# Fitting a minibinder to a collagen-like protein from Nocardia cyriacigeorgica

How can a small helical protein grip a surface that mixes greasy side chains, charges and exposed backbone? The site on this collagen-like protein from Nocardia cyriacigeorgica presented all three across its strands and loops. Covering nonpolar groups generally helps binding, but polar groups that lose their water need new partners.

The target sequence: MPLPGPPGPPGPPGDAGYEHIQDTPAATWTIPHAFGRMPLSLLVIVGGQQVIPDAEFPDPNTVTLTFAAPTAGRAELA

The starting minibinder, 76 residues long: SKEETKKFLIEILDMMKKDPNVDPDEVEKEKELIKNVDDPKSLPFKQAAQMIRAYLKNQPGIDPDTLEFFRALLAQ

Predicted structure:
């Protein structure tokens, strides 16, 4: 019977994933998430608002976002 | 209609499960999200459509009318 020990770390969070921070405005964001699979969840925030840029999945480790103008912001992928 | 739109997205998600770069468990989660959303203008629905369109853009021979369907869906 295993004794109760200190709480272990939680298992991998199901909702974590990858956060991309784009501090330098760019019309194309290349996001090297390295999942080895296509992320099926993408949230992009610009100026505190969600936007839906054009997205592309060029390989299993990369998402590319394209904006109409150089843009700074962040993306959360899972 | 929105039910036809949901059915179409779910059919494409099911086809995506055949791709080794797509995690079938994540597809099932996405399918359940779509089934439980009533408004195709909602953020969860648009995020799903965005990723499906991103997938389809890299598939050879994809029908341009299908890509346009997703562009229009995301624009509403």
């Amino acid at each position: 019977m295993p004794l109760p020990g200190p709480p272990g770390p939680p298992g991998p969070p199901g909702d974590a994933g990858y956060e991309h921070i784009q501090d330098t405005p760019a019309a194309t964001w290349t996001i090297p998430h390295a999942f080895g699979r296509m992320p099926l969840s993408l949230l992009v925030i610009v100026g505190g608002q969600q936007v839906i840029p054009d997205a592309e999945f060029p390989d299993p480790n990369t998402v590319t976002l394209t904006f109409a103008a150089p843009t700074a912001g962040r993306a959360e992928l899972a | 209609s929105k039910e036809e739109t949901k059915k179409f997205l779910i059919e494409i998600l099911d086809m995506m499960k055949k791709d080794p770069n797509v995690d079938p468990d994540e597809v099932e989660k996405e399918k359940e999200l779509i089934k439980n959303v009533d408004d195709p203008k909602s953020l969860p629905f648009k995020q799903a459509a965005q990723m499906i369109r991103a997938y389809l853009k890299n598939q050879p021979g994809i029908d341009p009318d299908t890509l346009e369907f997703f562009r229009a869906l995301l624009a509403q």

All structures and binding effects described here were predicted computationally, not measured.

At the start, the binder's third helix lay along target residues Ile52 to Phe57 and also reached target Met38, Leu40 and Leu42. The binder's second helix and the loop carrying Asn21 met the target loop around Met38 and Leu40. Each round mutated the incumbent, the best binder so far.

## Round 1: Arg53 to His, Ala54 to Tyr

In the binder's third helix, Arg53 formed a salt bridge with target Asp54, and Ala54 rested against target Ala55 and Glu56. Substituting histidine and tyrosine was predicted to weaken binding greatly. No reliable binding pose emerged. The shorter, mostly neutral histidine probably lost the bridge, and tyrosine may have been too bulky.

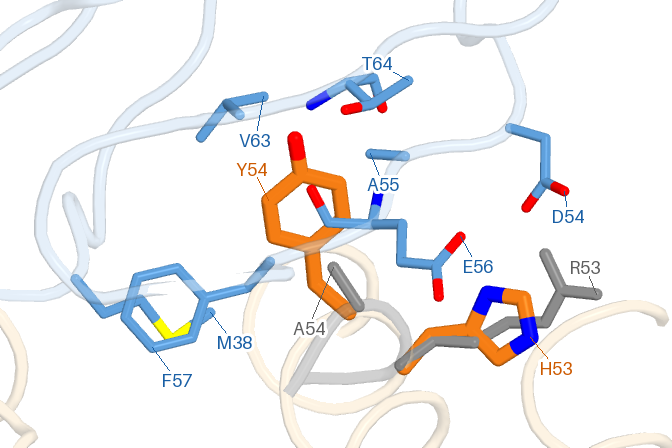
Arg53 to His and Ala54 to Tyr, overlaid on the earlier pose, with old side chains gray, new ones orange and target residues, including Asp54 to Phe57, blue. Here and below, any dashes link polar atoms that lie close in one sampled model; some don't hold up in repeat predictions, and the text doesn't count them.

## Round 2: Arg53 to His, Asn58 to Glu

Histidine again replaced the salt-bridging Arg53, while Asn58, hydrogen-bonded to the backbone of target Phe57, became glutamate. Predicted affinity fell sharply, and the binder could not be placed with confidence. Removing a positive charge and adding a negative one plausibly suited this acidic strand poorly.

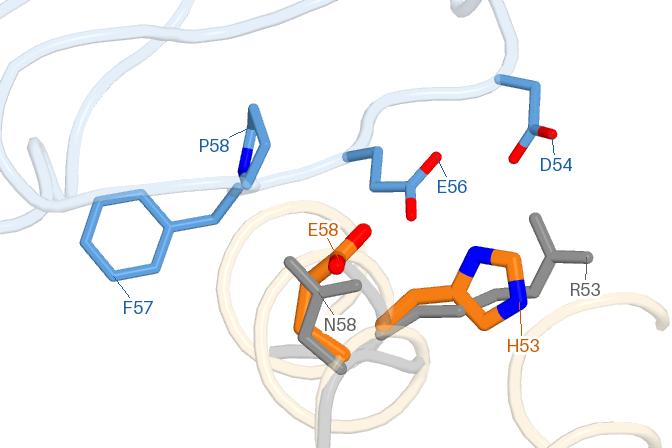
Arg53 to His and Asn58 to Glu, overlaid on the earlier pose near target Asp54, Glu56 and Phe57.

## Round 3: Asp23 to Ala, Ala54 to Leu

Loop residue Asp23, which only grazed target Arg37, became alanine, and Ala54, against the target strand, became leucine. The pair was predicted to be strongly deleterious. With no dependable pose to inspect, crowding by leucine was only a plausible guess.

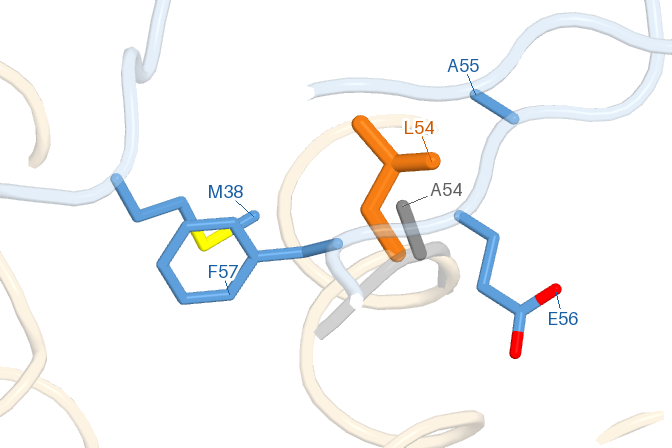
Ala54 to Leu, superimposed on the earlier pose beside target Ala55, Glu56 and Phe57.

## Round 4: Glu26 to Gln, Glu30 to Lys

In the second helix, Glu26 leaned on target Leu40 and Glu30 brushed it. Changing them to glutamine and lysine was predicted to strengthen binding greatly, and this design became the incumbent.

Gln26 hydrogen-bonded to target Arg37 and to the backbone of target Leu40 and Ala78. Lys30 also bonded to the Leu40 backbone, and both new side chains packed against that leucine. Binder Gln47 moved its backbone hydrogen bond from target Leu42 to Leu40. Unlike a charged glutamate, glutamine and lysine can donate hydrogen bonds to backbone carbonyls, which likely explained their joint benefit.

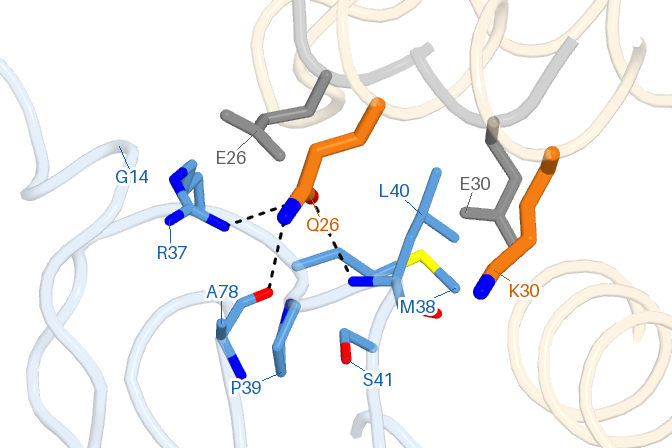
Glu26 to Gln and Glu30 to Lys beside target Arg37, Leu40 and Ala78.

## Round 5: Asn21 to Arg, Lys30 to Glu

Asn21, which shared a backbone-to-backbone hydrogen bond with target Met38 and touched target Pro60, became arginine. Lys30, bonded to the target Leu40 backbone, reverted to glutamate. These mutations were expected to reduce affinity severely. No convincing complex was found. The reversion removed a hydrogen-bond donor, though the long arginine may also have fitted badly.

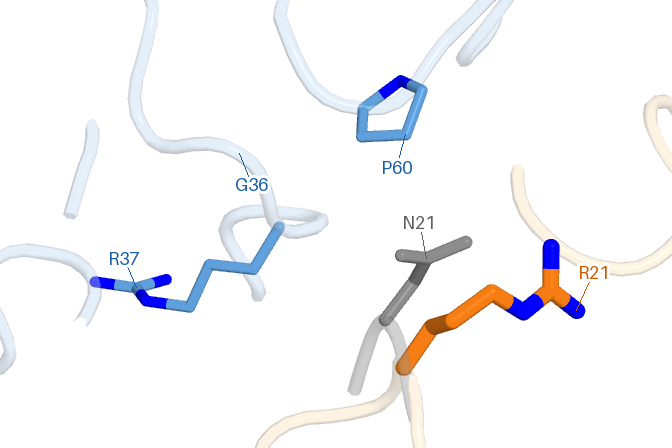
Asn21 to Arg, overlaid on the earlier pose near target Gly36, Arg37 and Pro60.

## Round 6: Asn21 to Asp, Ala54 to Asn

Aspartate replaced Asn21 beside target Met38 and Pro60, and asparagine replaced Ala54 against target Ala55 and Glu56. Predicted affinity dropped steeply, leaving the pose uncertain. One possible cause was squeezing a larger, polar amide into space that had held a methyl group.

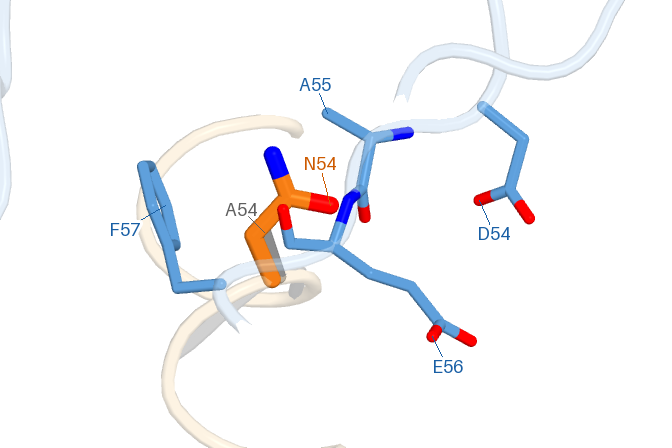
Ala54 to Asn, laid onto the earlier pose beside target Asp54 to Phe57.

## Round 7: Tyr55 to Leu, Asn58 to Phe

In the third helix, Tyr55 lay against target Met38, and Asn58 bonded to the target Phe57 backbone. Introducing leucine and phenylalanine, respectively, was predicted to impair binding badly. The variant had no trustworthy pose. Losing an aromatic ring beside the methionine, adding bulk at position 58, or both could have been responsible.

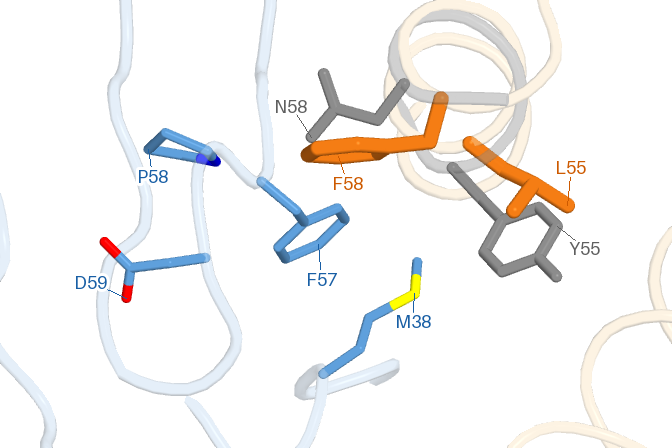
Tyr55 to Leu and Asn58 to Phe, overlaid on the earlier pose near target Met38, Phe57 and Pro58.

## Round 8: Leu43 to Ala, Ala54 to Asn

Leu43, in contact with target Gln50 and Ile52 from the third helix, became alanine, while the strand-facing Ala54 again became asparagine. The combination was predicted to be highly deleterious. No clear binding mode emerged. Asparagine was again a suspect, although lost leucine packing may have contributed.

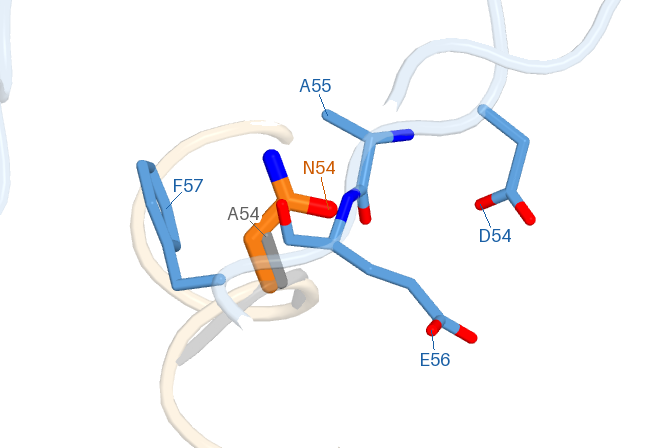
Ala54 to Asn, superimposed on the earlier pose with target Ala55, Glu56 and Phe57.

## Round 9: Asn21 to Gln, Ala54 to Leu

Glutamine lengthened Asn21, next to target Met38 and Pro60, and leucine enlarged Ala54, next to target Ala55 and Glu56. Predicted affinity fell far below the incumbent's. The pose was unresolved, but every enlargement of Ala54 had now accompanied a large loss, suggesting limited room there.

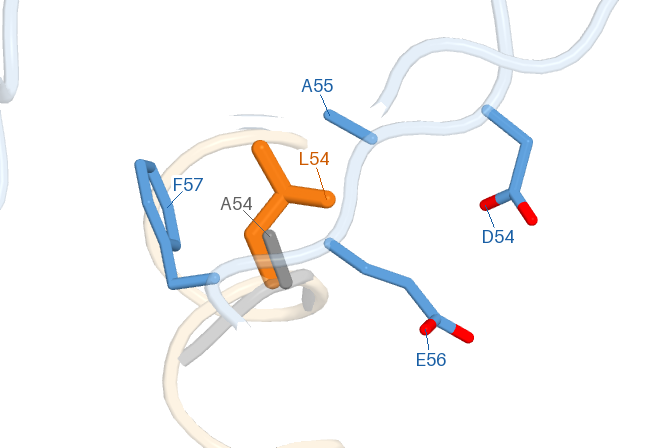
Ala54 to Leu, laid onto the earlier pose near target Asp54 to Phe57.

## Round 10: Leu43 to Pro, Met51 to Val

Leu43 packed against target Gln50 and Ile52, while Met51, further along the third helix, contacted target Met38, Leu40 and Leu42. Replacing them with proline and valine was predicted to improve binding, and both were carried forward.

Pro43 only skimmed the leucine's former partners. Val51 kept target Leu40 and Leu42 but traded Met38 for Phe57. Elsewhere, binder Met16 reached target Leu40, and binder Tyr55 reached target Phe57. The compact valine may have let these nonpolar surfaces settle together, though neither mutation was tested alone.

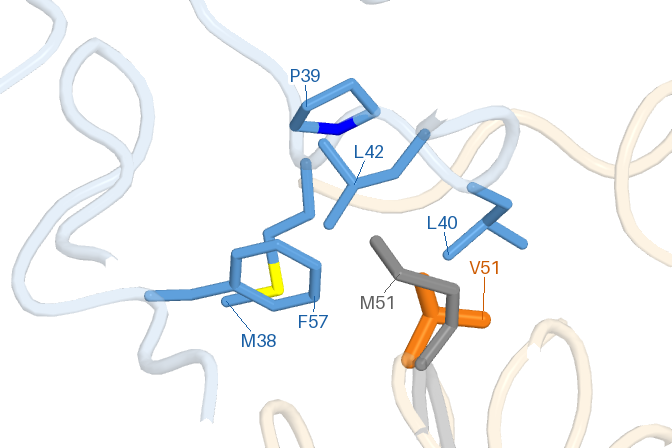
Met51 to Val among target Met38, Leu40, Leu42 and Phe57.

## Round 11: Lys30 to Arg, Ala54 to Gly

Arginine replaced Lys30 at target Leu40, and glycine replaced Ala54, which now touched target Ala55, Glu56 and Phe57. This was predicted to weaken binding.

Arg30 preserved the lysine's contacts, whereas Gly54 scarcely reached the strand. Binder Val51 lost target Leu42, and binder Gln47 lost its backbone bond, amid other rearrangements. The likelier culprit was glycine, which offers no side chain for packing and tends to destabilize helices.

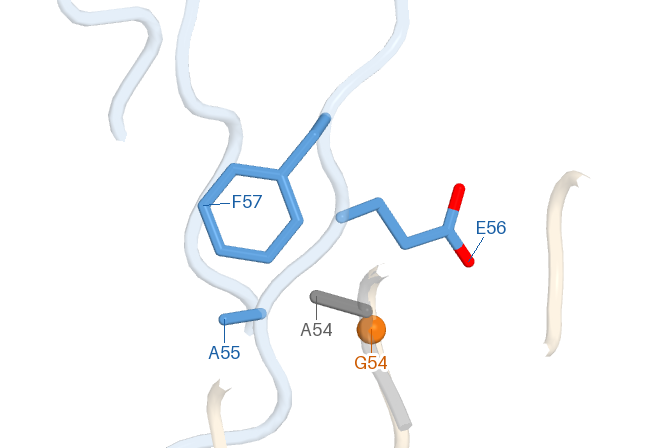
Ala54 to Gly opposite target Ala55, Glu56 and Phe57.

## Round 12: Pro40 to Ile, Asn58 to Ser

Pro40, a binder loop residue without lasting target contact, became isoleucine. Asn58, bonded to the target Phe57 backbone, became serine. Predicted affinity rose, making this the new incumbent.

Ile40 likewise made no consistent contact, and Ser58 gave up the hydrogen bond, merely brushing target Met38 and Phe57. The contacts did not explain the gain.

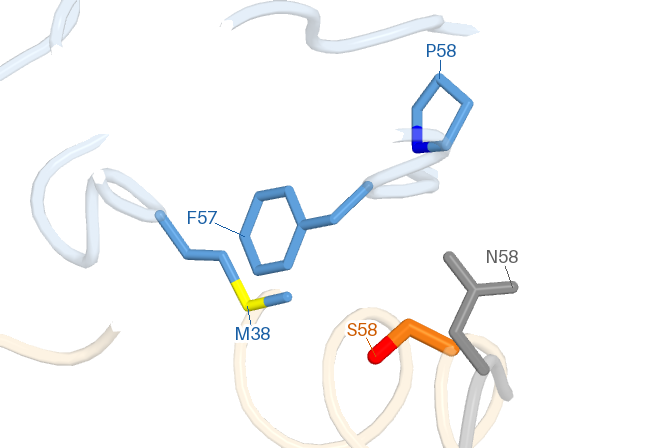
Asn58 to Ser near target Met38, Phe57 and Pro58.

## Round 13: Lys30 to Trp, Lys46 to Leu

Lys30 both hydrogen-bonded to and packed against target Leu40, while Lys46, in the third helix, only grazed target Ile52. Swapping in tryptophan and leucine was expected to reduce affinity greatly. No reliable pose remained. A bulky, rigid indole probably could not reproduce lysine's reach to the backbone, and the lost positive charge may also have mattered.

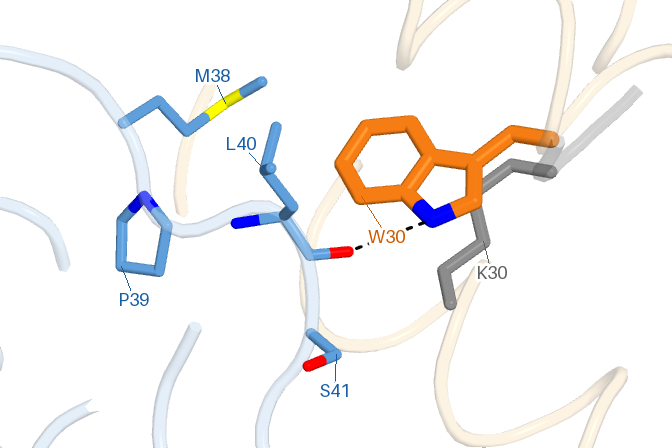
Lys30 to Trp beside target Met38, Pro39, Leu40 and Ser41.

## Round 14: Val27 to Met, Lys57 to Glu

Val27, lightly touching target Leu40 from the second helix, became methionine. Lys57, salt-bridged from the third helix to target Asp54 and Glu56, became glutamate. Predicted affinity plunged, and the complex could not be modelled confidently. Repulsion between the new carboxylate and the target's acids was the simplest explanation, although methionine's share was unknown.

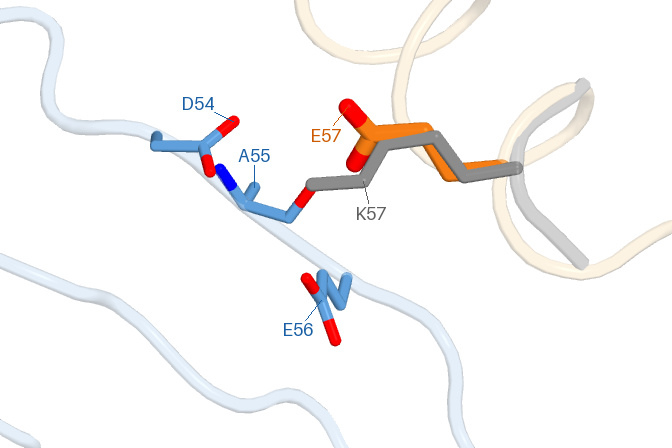
Lys57 to Glu, overlaid on the earlier pose facing target Asp54, Ala55 and Glu56.

## Round 15: Gln26 to Leu, Lys46 to Tyr

Leucine replaced Gln26, which bonded to target Arg37 and the backbone of target Leu40 and Ala78. Tyrosine replaced Lys46, at the fringe of target Ile52. Together they were predicted to impair binding severely.

Leu26 still packed against target Leu40, and Tyr46 settled on Ile52, but the glutamine's hydrogen bonds vanished. Binder Met16 and Val51 also lost packing contacts. A new bond from binder Lys30 to target Ser41 apparently could not compensate, suggesting that position 26 needed its polar amide.

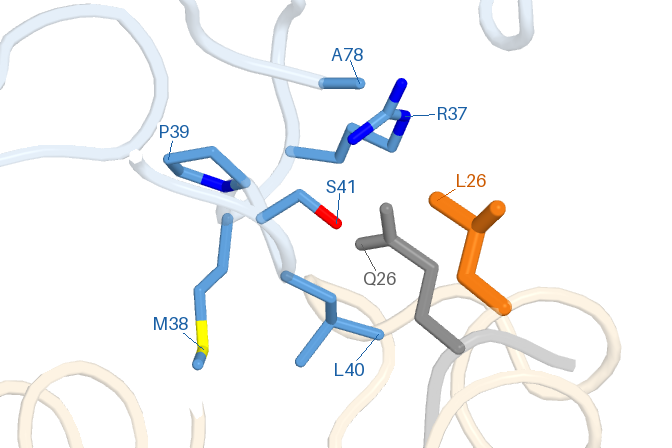
Gln26 to Leu near target Arg37, Leu40, Ser41 and Ala78.

## Round 16: Asn21 to Asp, Tyr55 to Phe

Asn21, beside target Met38 and Pro60, became aspartate, while Tyr55, against target Met38 and Phe57, became phenylalanine. The pair was predicted to be roughly neutral, and the incumbent stayed.

Asp21 kept the backbone-to-backbone bond and packed against target Met38 and Pro60. Phe55 retained Met38 but lost Phe57. Unless opposing effects cancelled, the tyrosine hydroxyl mattered little and aspartate was tolerated, pointing to Ala54 to Asn as the likelier problem in round 6.

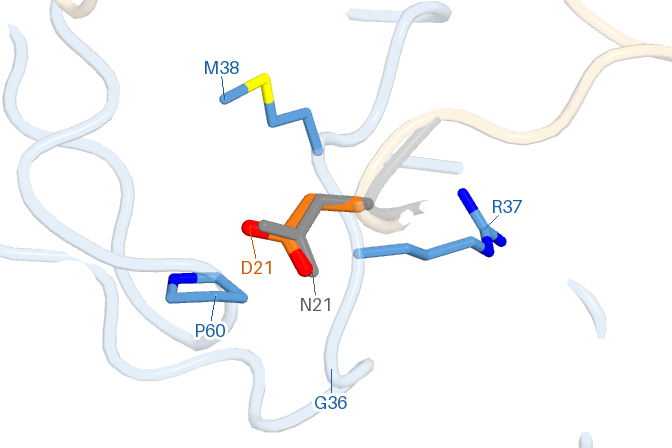
Asn21 to Asp beside target Arg37, Met38 and Pro60.

## Round 17: Lys30 to Leu, Arg53 to His

Lys30, bonded to the target Leu40 backbone, became leucine, and Arg53, paired with target Asp54, became histidine. Binding was predicted to weaken drastically, and no credible pose was obtained. Both polar anchors were probably lost, since leucine's side chain cannot donate a hydrogen bond and histidine is usually uncharged.

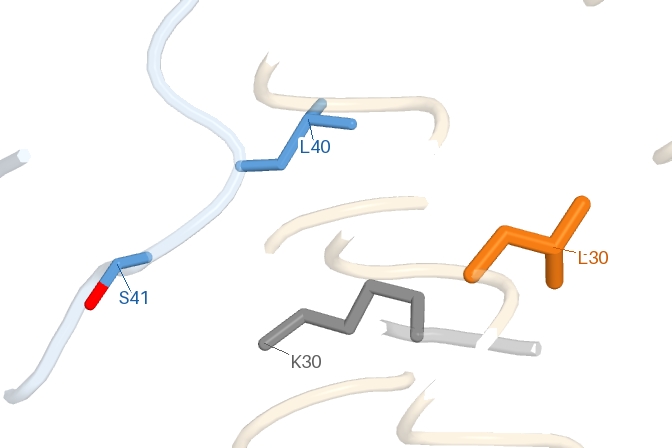
Lys30 to Leu, superimposed on the earlier pose beside target Leu40 and Ser41.

## Round 18: Lys57 to Gln, Ser58 to Pro

Glutamine replaced Lys57, the partner of target Asp54 and Glu56, and proline replaced Ser58, which lightly touched target Met38 and Phe57. The change was predicted to be strongly deleterious.

The binder shifted, neither new residue kept a lasting contact, and interactions with target Leu40 and Leu42 were lost. Removing the charge likely released the acidic strand, while proline may have distorted the helix.

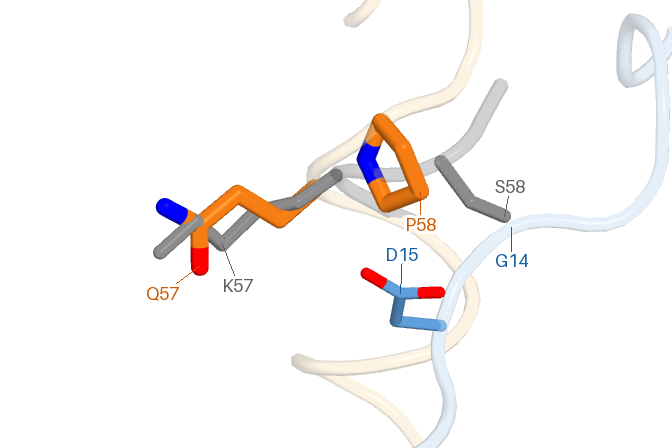
Lys57 to Gln and Ser58 to Pro, with the old binder laid onto the new pose near target Gly14 and Asp15.

## The final design

The best design came from round 12 and carried Glu26 to Gln, Glu30 to Lys, Pro40 to Ile, Leu43 to Pro, Met51 to Val and Asn58 to Ser. Its interface was confidently modelled, and its predicted affinity was far above the starting design's.

The final sequence: SKEETKKFLIEILDMMKKDPNVDPDQVEKKKELIKNVDDIKSPPFKQAAQVIRAYLKSQPGIDPDTLEFFRALLAQ

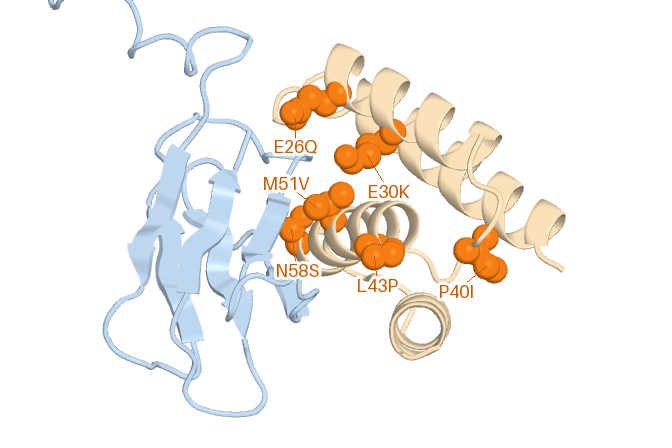
The final complex, with the target pale blue, the binder pale orange and side chains that differ from the start as orange spheres.

## What this target wants from a binder

Mutations came in pairs, so preferences at single positions remain inferences. Around the backbone of target Leu40, the predictions favored hydrogen-bond donors: binder Gln26 and Lys30, supported by Gln47. Variants with acidic or hydrophobic residues at positions 26 or 30 fared much worse. Binder position 21 bonded to target Met38 through its backbone and appeared to accept asparagine or aspartate.

Against target Met38, Leu40, Leu42 and Phe57, the favored packing came from a compact valine at binder position 51 and an aromatic ring at 55, helped by binder Met16.

Along the target strand, binder Gln50 bonded to the backbone of target Pro53, and the predictions favored positive Arg53 and Lys57 facing the acidic patch of target Asp54 and Glu56. Binder position 54 did best as alanine, and serine served at 58. The predictions argued against removing those positive charges, enlarging Ala54 or trimming it to glycine, and placing glutamate, phenylalanine or proline at 58.